# Tuning a minibinder against a DUF1772 protein

The binder covers a mostly hydrophobic, helical surface on a DUF1772 domain-containing protein from Hyphomicrobiales, with a few arginines at one edge.

Target sequence: MPPDLIRRLRLCAEISTARACGFSGLATLCLMVGLSSSVATTLKAGGYSALLVACVLLMMAQRARSRPFKRTEIWLMLDDSERPPEALAQQLLGEVRRATFLRFAAYHALAAAVMLASAFLATASRF

Starting binder, 65 residues in three helices: ENEEDLKKQFKKFLDLLFSVLFNALDGGDPEAVDKSVDDLFDFLEDNPNVSDEGKELARRFKEAR

The predicted pose of the binder on its target:
Amino acid sequence: MPPDLIRRLRLCAEISTARACGFSGLATLCLMVGLSSSVATTLKAGGYSALLVACVLLMMAQRARSRPFKRTEIWLMLDDSERPPEALAQQLLGEVRRATFLRFAAYHALAAAVMLASAFLATASRF
Amino acid sequence: ENEEDLKKQFKKFLDLLFSVLFNALDGGDPEAVDKSVDDLFDFLEDNPNVSDEGKELARRFKEAR
Repeated sequence: MPPDLIRRLRLCAEISTARACGFSGLATLCLMVGLSSSVATTLKAGGYSALLVACVLLMMAQRARSRPFKRTEIWLMLDDSERPPEALAQQLLGEVRRATFLRFAAYHALAAAVMLASAFLATASRF
Repeated sequence: ENEEDLKKQFKKFLDLLFSVLFNALDGGDPEAVDKSVDDLFDFLEDNPNVSDEGKELARRFKEAR
């Protein structure tokens, strides 16, 4: 397995996933800016939103190995010369997508934990 | 303000967010992605519970697309 192919597949998956998370992140930022009247409410909104993103990414990671490889964005991003043999494509694209989705899910789960813990502390500090 | 209304608005936000994520991650029909993104940011721009700063940010993102 050439290392350039694996690195290209990982890059494509990261770009695709980052675009999706970028849309959600910008929307969440707009909401948090718009709800800035209460620190606790703002942090809850951000935290629950990040938790949703993490949950969706976990769901997609569970589905990544069974998703037909020709329907993935990664397959469409590859030139004909970059595409792995079809016998291997299902396994390779599924594994790369799963690993990427799990990694981004961990990022969002951490962000959610930080924001929700901060929201709890903000509520508790009012005593 | 009405706490139940705020919860309904946030639930709507989460539904729209889910649609964007599902469409973009599931191998994304570009029209479905564009529509769901537009719906999400229209919701933010039109929401009375979102401050003018949040609405302006949403409007700027919509124009940048």

The binder's first helix lies across target residues including L31, L52, V56 and M60, while its second and third cover the stretch from the target's F23 to G34. All structures and binding effects here are computed, and none is a laboratory measurement.

Each step makes one mutation in the parent, the best design so far. A mutation is carried forward only if it improves on that parent.

## 1. What does F41L do in the second helix?

The mutant is expected to be a weaker binder. The binder's F41 rests against the target's L26 and A27, whereas leucine gives up both and touches the target's F23 instead. The smaller side chain probably cannot cover the same patch as the ring.

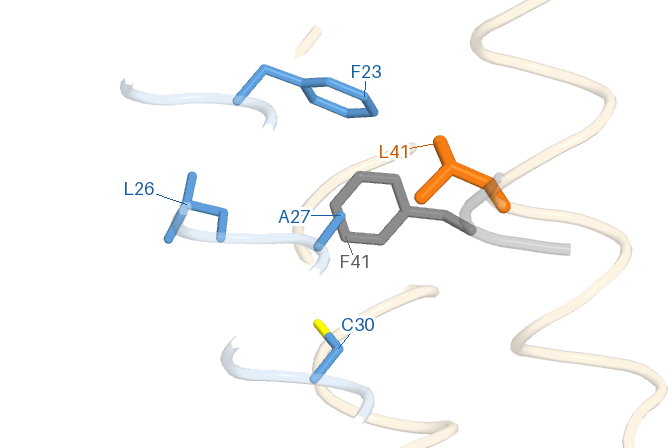
F41L near target residues F23, L26, A27 and C30, with the old side chain gray, the new one orange and the target's residues blue. Only one of the repeated predictions is pictured each time, with dashes for its possible hydrogen bonds; only those that persist from model to model count as bonds in the text.

## 2. How does F61I fare in the third helix?

Predicted affinity is about the same. The binder's F61 meets the target's F23 and L26, and isoleucine holds on to L26 alone. A smaller hydrophobic side chain seems adequate here, but with no gain, phenylalanine stays.

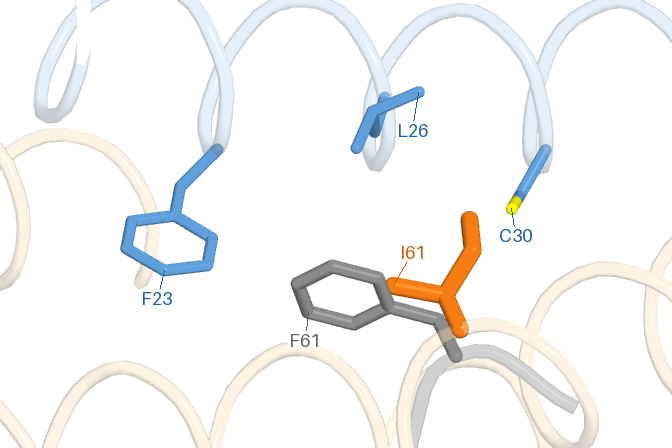
F61I beside the target's F23, L26 and C30.

## 3. What follows from G54V, early in the third helix?

The modelled interaction gets weaker. Glycine only grazes the target's C30, V33 and G34, and valine presses against all three. However, the binder's S51 stops packing against target G34, and its L57 loses target L29. The added bulk may prop the two proteins apart.

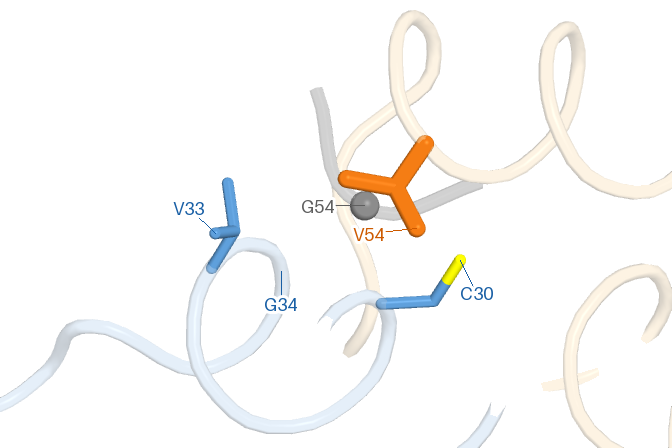
G54V beside the target's C30, V33 and G34.

## 4. What about F18L in the first helix?

Predicted binding hardly changes. The binder's F18 lies on the target's V56 and M59, while leucine merely brushes L52 and V56. The ring's contacts appear dispensable in this setting, though the parent keeps it.

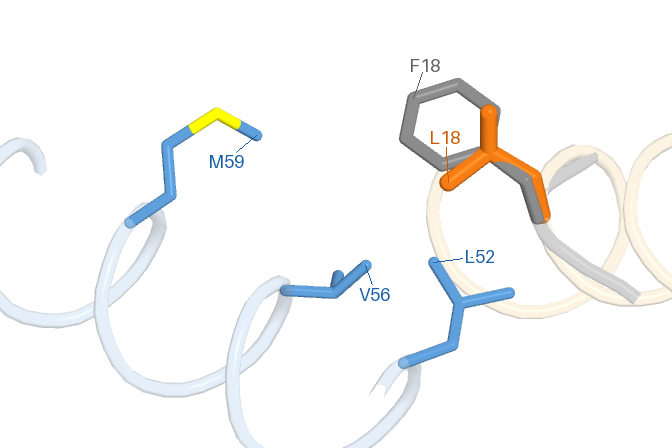
F18L with the target's L52, V56 and M59.

## 5. Where does F13W, also in the first helix, lead?

The modelled interaction stays about level. Tryptophan retains phenylalanine's contacts with the target's A27 and L31, reaches T28 and forms a hydrogen bond to S49. Meanwhile, the binder's F10 loses target L31, and its V20 and F61 lose target F23. Gains and losses may cancel, and F13 remains.

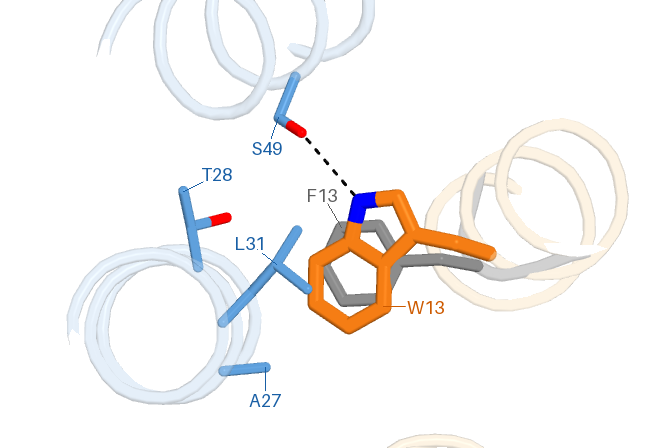
F13W among the target's A27, T28, L31 and S49.

## 6. What happens with R65L at the C-terminus?

This mutation is predicted to strengthen binding. Arginine has no lasting contact with the target, but leucine settles against the target's F23. The binder's F61 also trades F23 for the target's L29 and C30. A hydrophobic end plausibly covers the exposed ring and lets the third helix fit better. R65L joins the parent.

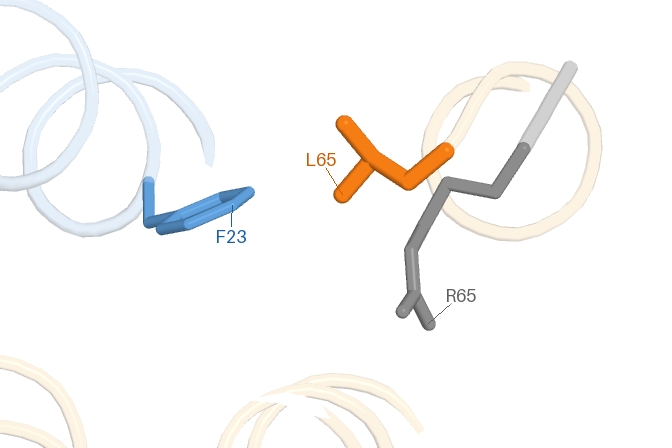
R65L next to the target's F23.

## 7. How does F13K play out in the first helix?

Predicted affinity is far lower. Lysine keeps neither of phenylalanine's contacts with the target's A27 and L31, and the binder shifts position, its F10 leaving the target's A45 and Y48. Since tryptophan is tolerated here, the site seems to need a large, nonpolar surface that a charged chain cannot supply.

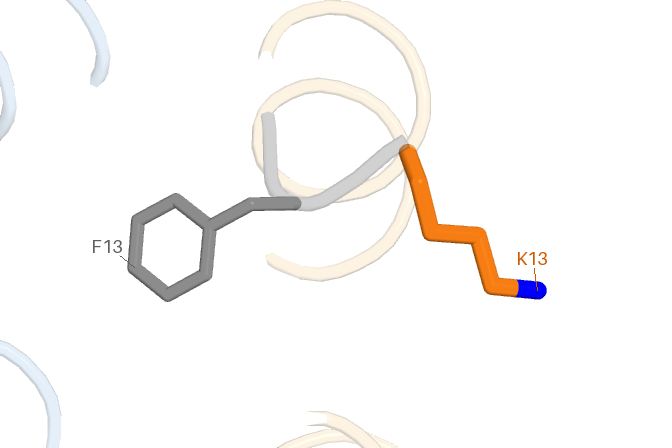
F13K, with the old binder overlaid on the new pose and no target residue close enough to draw.

## 8. What does N49V do in the loop after the second helix?

The mutant is expected to be a stronger binder. Both asparagine and valine only skim the target's G34 and L35, so the contacts do not explain the gain. N49V is carried forward alongside R65L.

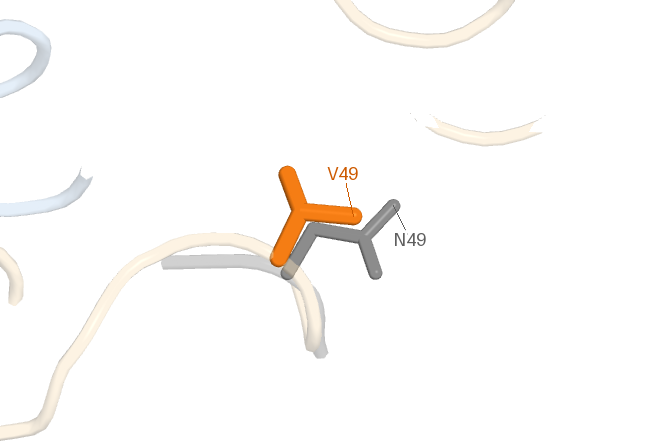
N49V, with no target residue near enough to draw.

## 9. What comes of L21A in the first helix?

Predicted affinity holds roughly steady. Leucine touches the target's S24, V53 and V56, and alanine only V56. The binder's D26 also loses its salt bridge to target R63. The binder's L17 picks up target V53, which may partly compensate. The parent retains L21.

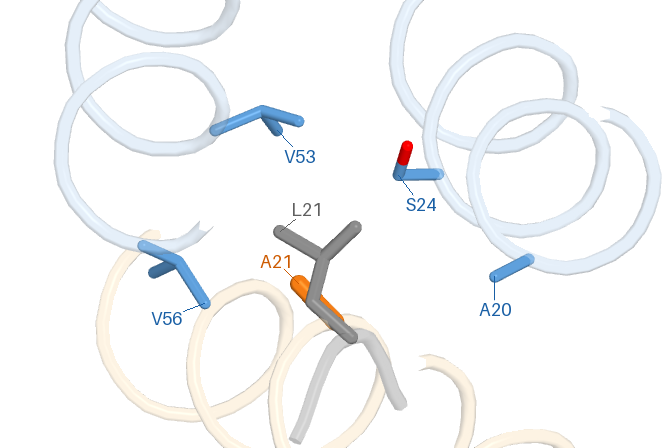
L21A facing the target's A20, S24, V53 and V56.

## 10. How does the third helix respond to L57P?

The modelled interaction gets much weaker. The binder's L57 spans the target's L29, C30 and V33, but proline reaches only C30, and the binder's F61 loses target L29 too. Proline lacks the backbone NH needed for a helical hydrogen bond, so distortion probably adds to the lost packing.

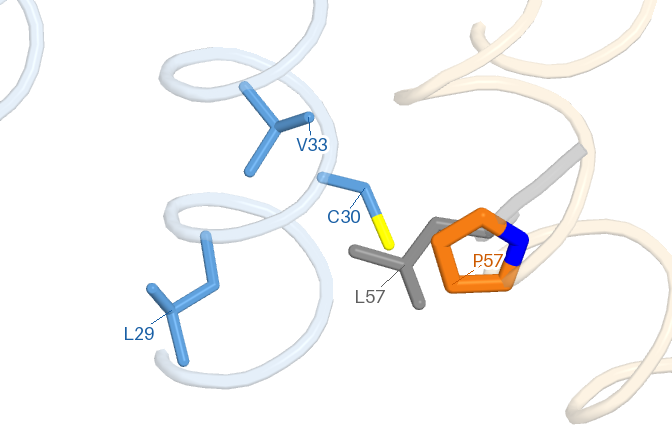
L57P against the target's L29, C30 and V33.

## 11. What about E1H at the N-terminus?

Predicted affinity is higher. Neither glutamate nor histidine makes a sustained contact with the target, so the contacts offer no reason for the improvement. The parent now carries E1H/N49V/R65L.

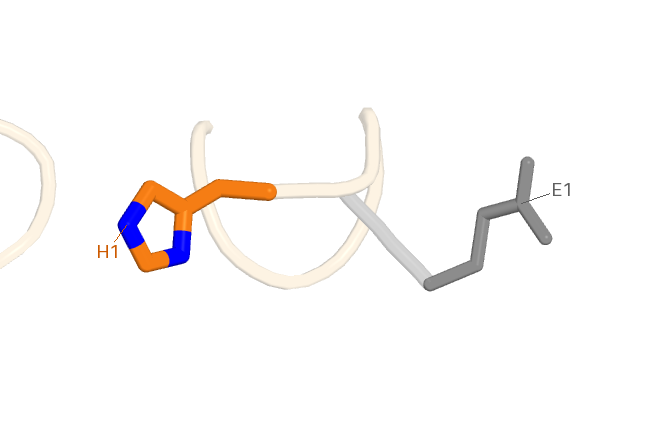
E1H, with the old binder superposed on the new pose and no target residue within drawing range.

## 12. What is the effect of L17F, midway along the first helix?

The mutant is expected to be a much weaker binder. Leucine sits among the target's S24, S49 and L52, while phenylalanine keeps S24 and exchanges the other two for V53. Farther away, the binder's F10 loses target A45, and its L44 loses target L31. The rigid ring likely fits this recess poorly and displaces its neighbors.

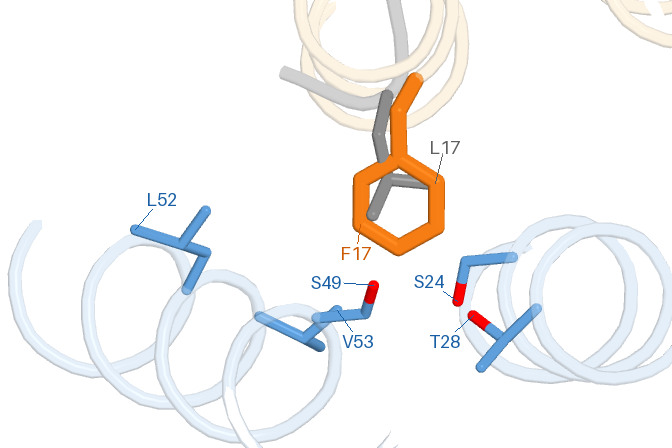
L17F amid the target's S24, T28, S49, L52 and V53.

## 13. How does A58F fare in the third helix?

It is predicted to weaken binding sharply. Alanine and phenylalanine both touch the target's C30, so the ring finds no new partner. The binder's F41 also comes away from the target's L26 and A27, and its L57 from L29. As in step 3, bulk facing target C30 seems to crowd out neighboring contacts.

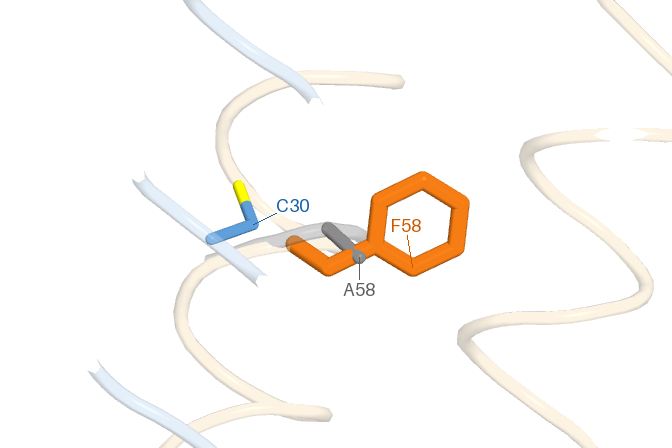
A58F opposite the target's C30.

## 14. What does L44I do in the second helix?

The modelled interaction is essentially unchanged. Leucine contacts the target's A27 and L31, and isoleucine contacts A27 and C30. Equal size and similar chemistry apparently make this an even trade, and L44 stays.

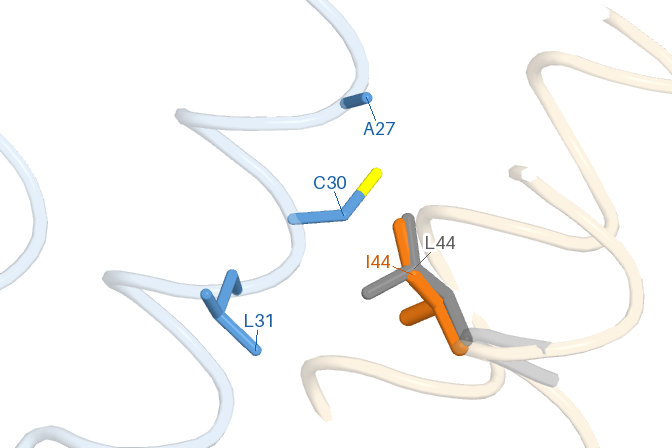
L44I near the target's A27, C30 and L31.

## 15. What happens with V50D in the loop before the third helix?

Predicted affinity is much lower. Valine lightly touches the target's C30, L31 and G34, and aspartate only G34. The binder's L6 also loses target L35, and its L17 loses target S49. A charge beside this nonpolar patch is probably costly, because it gives up water without finding a partner.

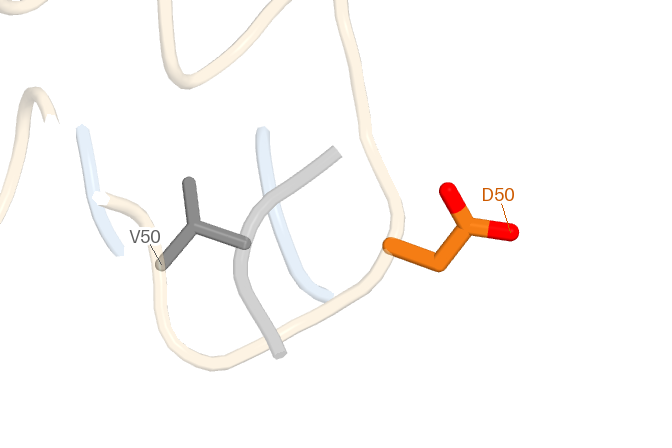
V50D, with the old binder laid over the new pose and no target residue close enough to show.

## 16. Where does F61R take the third helix?

The modelled interaction becomes far weaker. In this parent, the binder's F61 covers the target's L26, L29 and C30. Arginine keeps only L26, and the binder's L57 loses target V33. Isoleucine also touches just L26 in step 2 without a predicted penalty, so charge is the likelier problem, although the two parents differ.

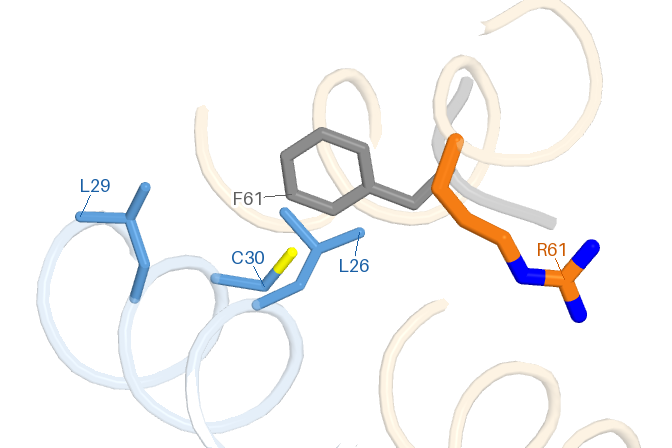
F61R beside the target's L26, L29 and C30.

## 17. What follows from L6D, early in the first helix?

The mutation is predicted to weaken binding. Leucine leans on the target's L35, whereas aspartate makes no persistent contact. A short, charged side chain presumably cannot replace this hydrophobic packing at the interface's edge, and the parent keeps L6.

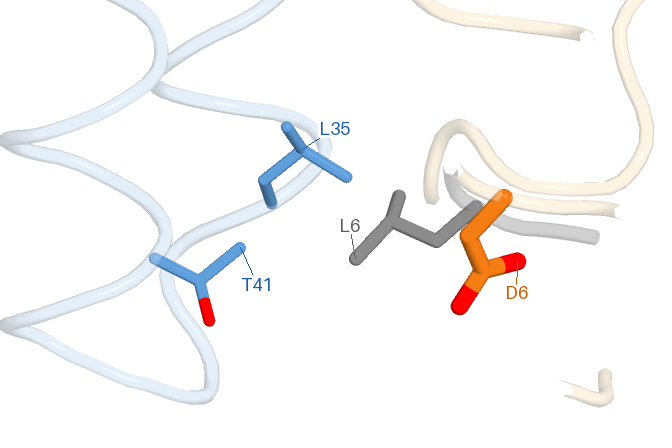
L6D near the target's L35 and T41.

## The resulting design

The best design is E1H/N49V/R65L, which is expected to be a far stronger binder than the starting sequence. Its interface is modelled with confidence.

Final sequence: HNEEDLKKQFKKFLDLLFSVLFNALDGGDPEAVDKSVDDLFDFLEDNPVVSDEGKELARRFKEAL

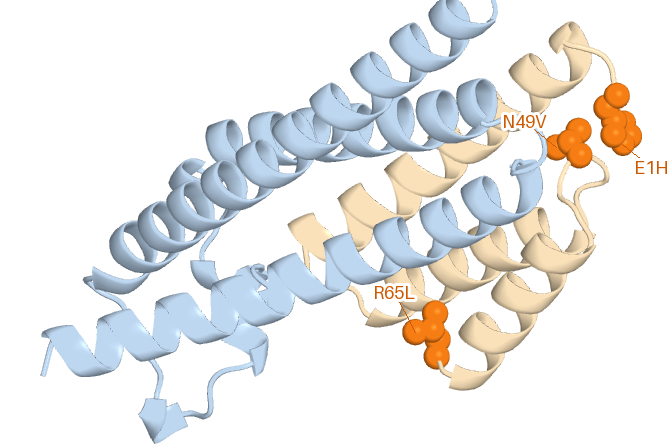
The final complex, with the target pale blue, the binder pale orange and the side chains that differ from the start as orange spheres.

## What this target wants from a binder

The predictions favor hydrophobic side chains sized to their sites. On the binder, that means an aromatic at 13 over the target's A27 and L31, leucine rather than phenylalanine at 17, phenylalanine at 41, leucine at 57 and a nonpolar residue at 61. Leucines at 6 and 65 extend the coverage to the target's L35 and F23. Binder positions 54 and 58, facing target C30, are best kept small, while 18, 21 and 44 tolerate the hydrophobic alternatives tried. The binder's H1 and V49 are favored for reasons the contacts leave open.

Other parts of the modelled interface go untested. The binder's F10 sits on the target's L31, A45 and Y48, and its L25 nestles among T17, A20, L57, M60 and F101. Its D26 forms salt bridges with target R63 and R67, and its S51 makes a backbone hydrogen bond with target G34.

The predictions argue against lysine at binder position 13, arginine at 61 and aspartate at 6 or 50, all of which bring charge toward nonpolar surface. They also disfavor proline at 57, and bulk that adds local contact at the expense of the surrounding fit.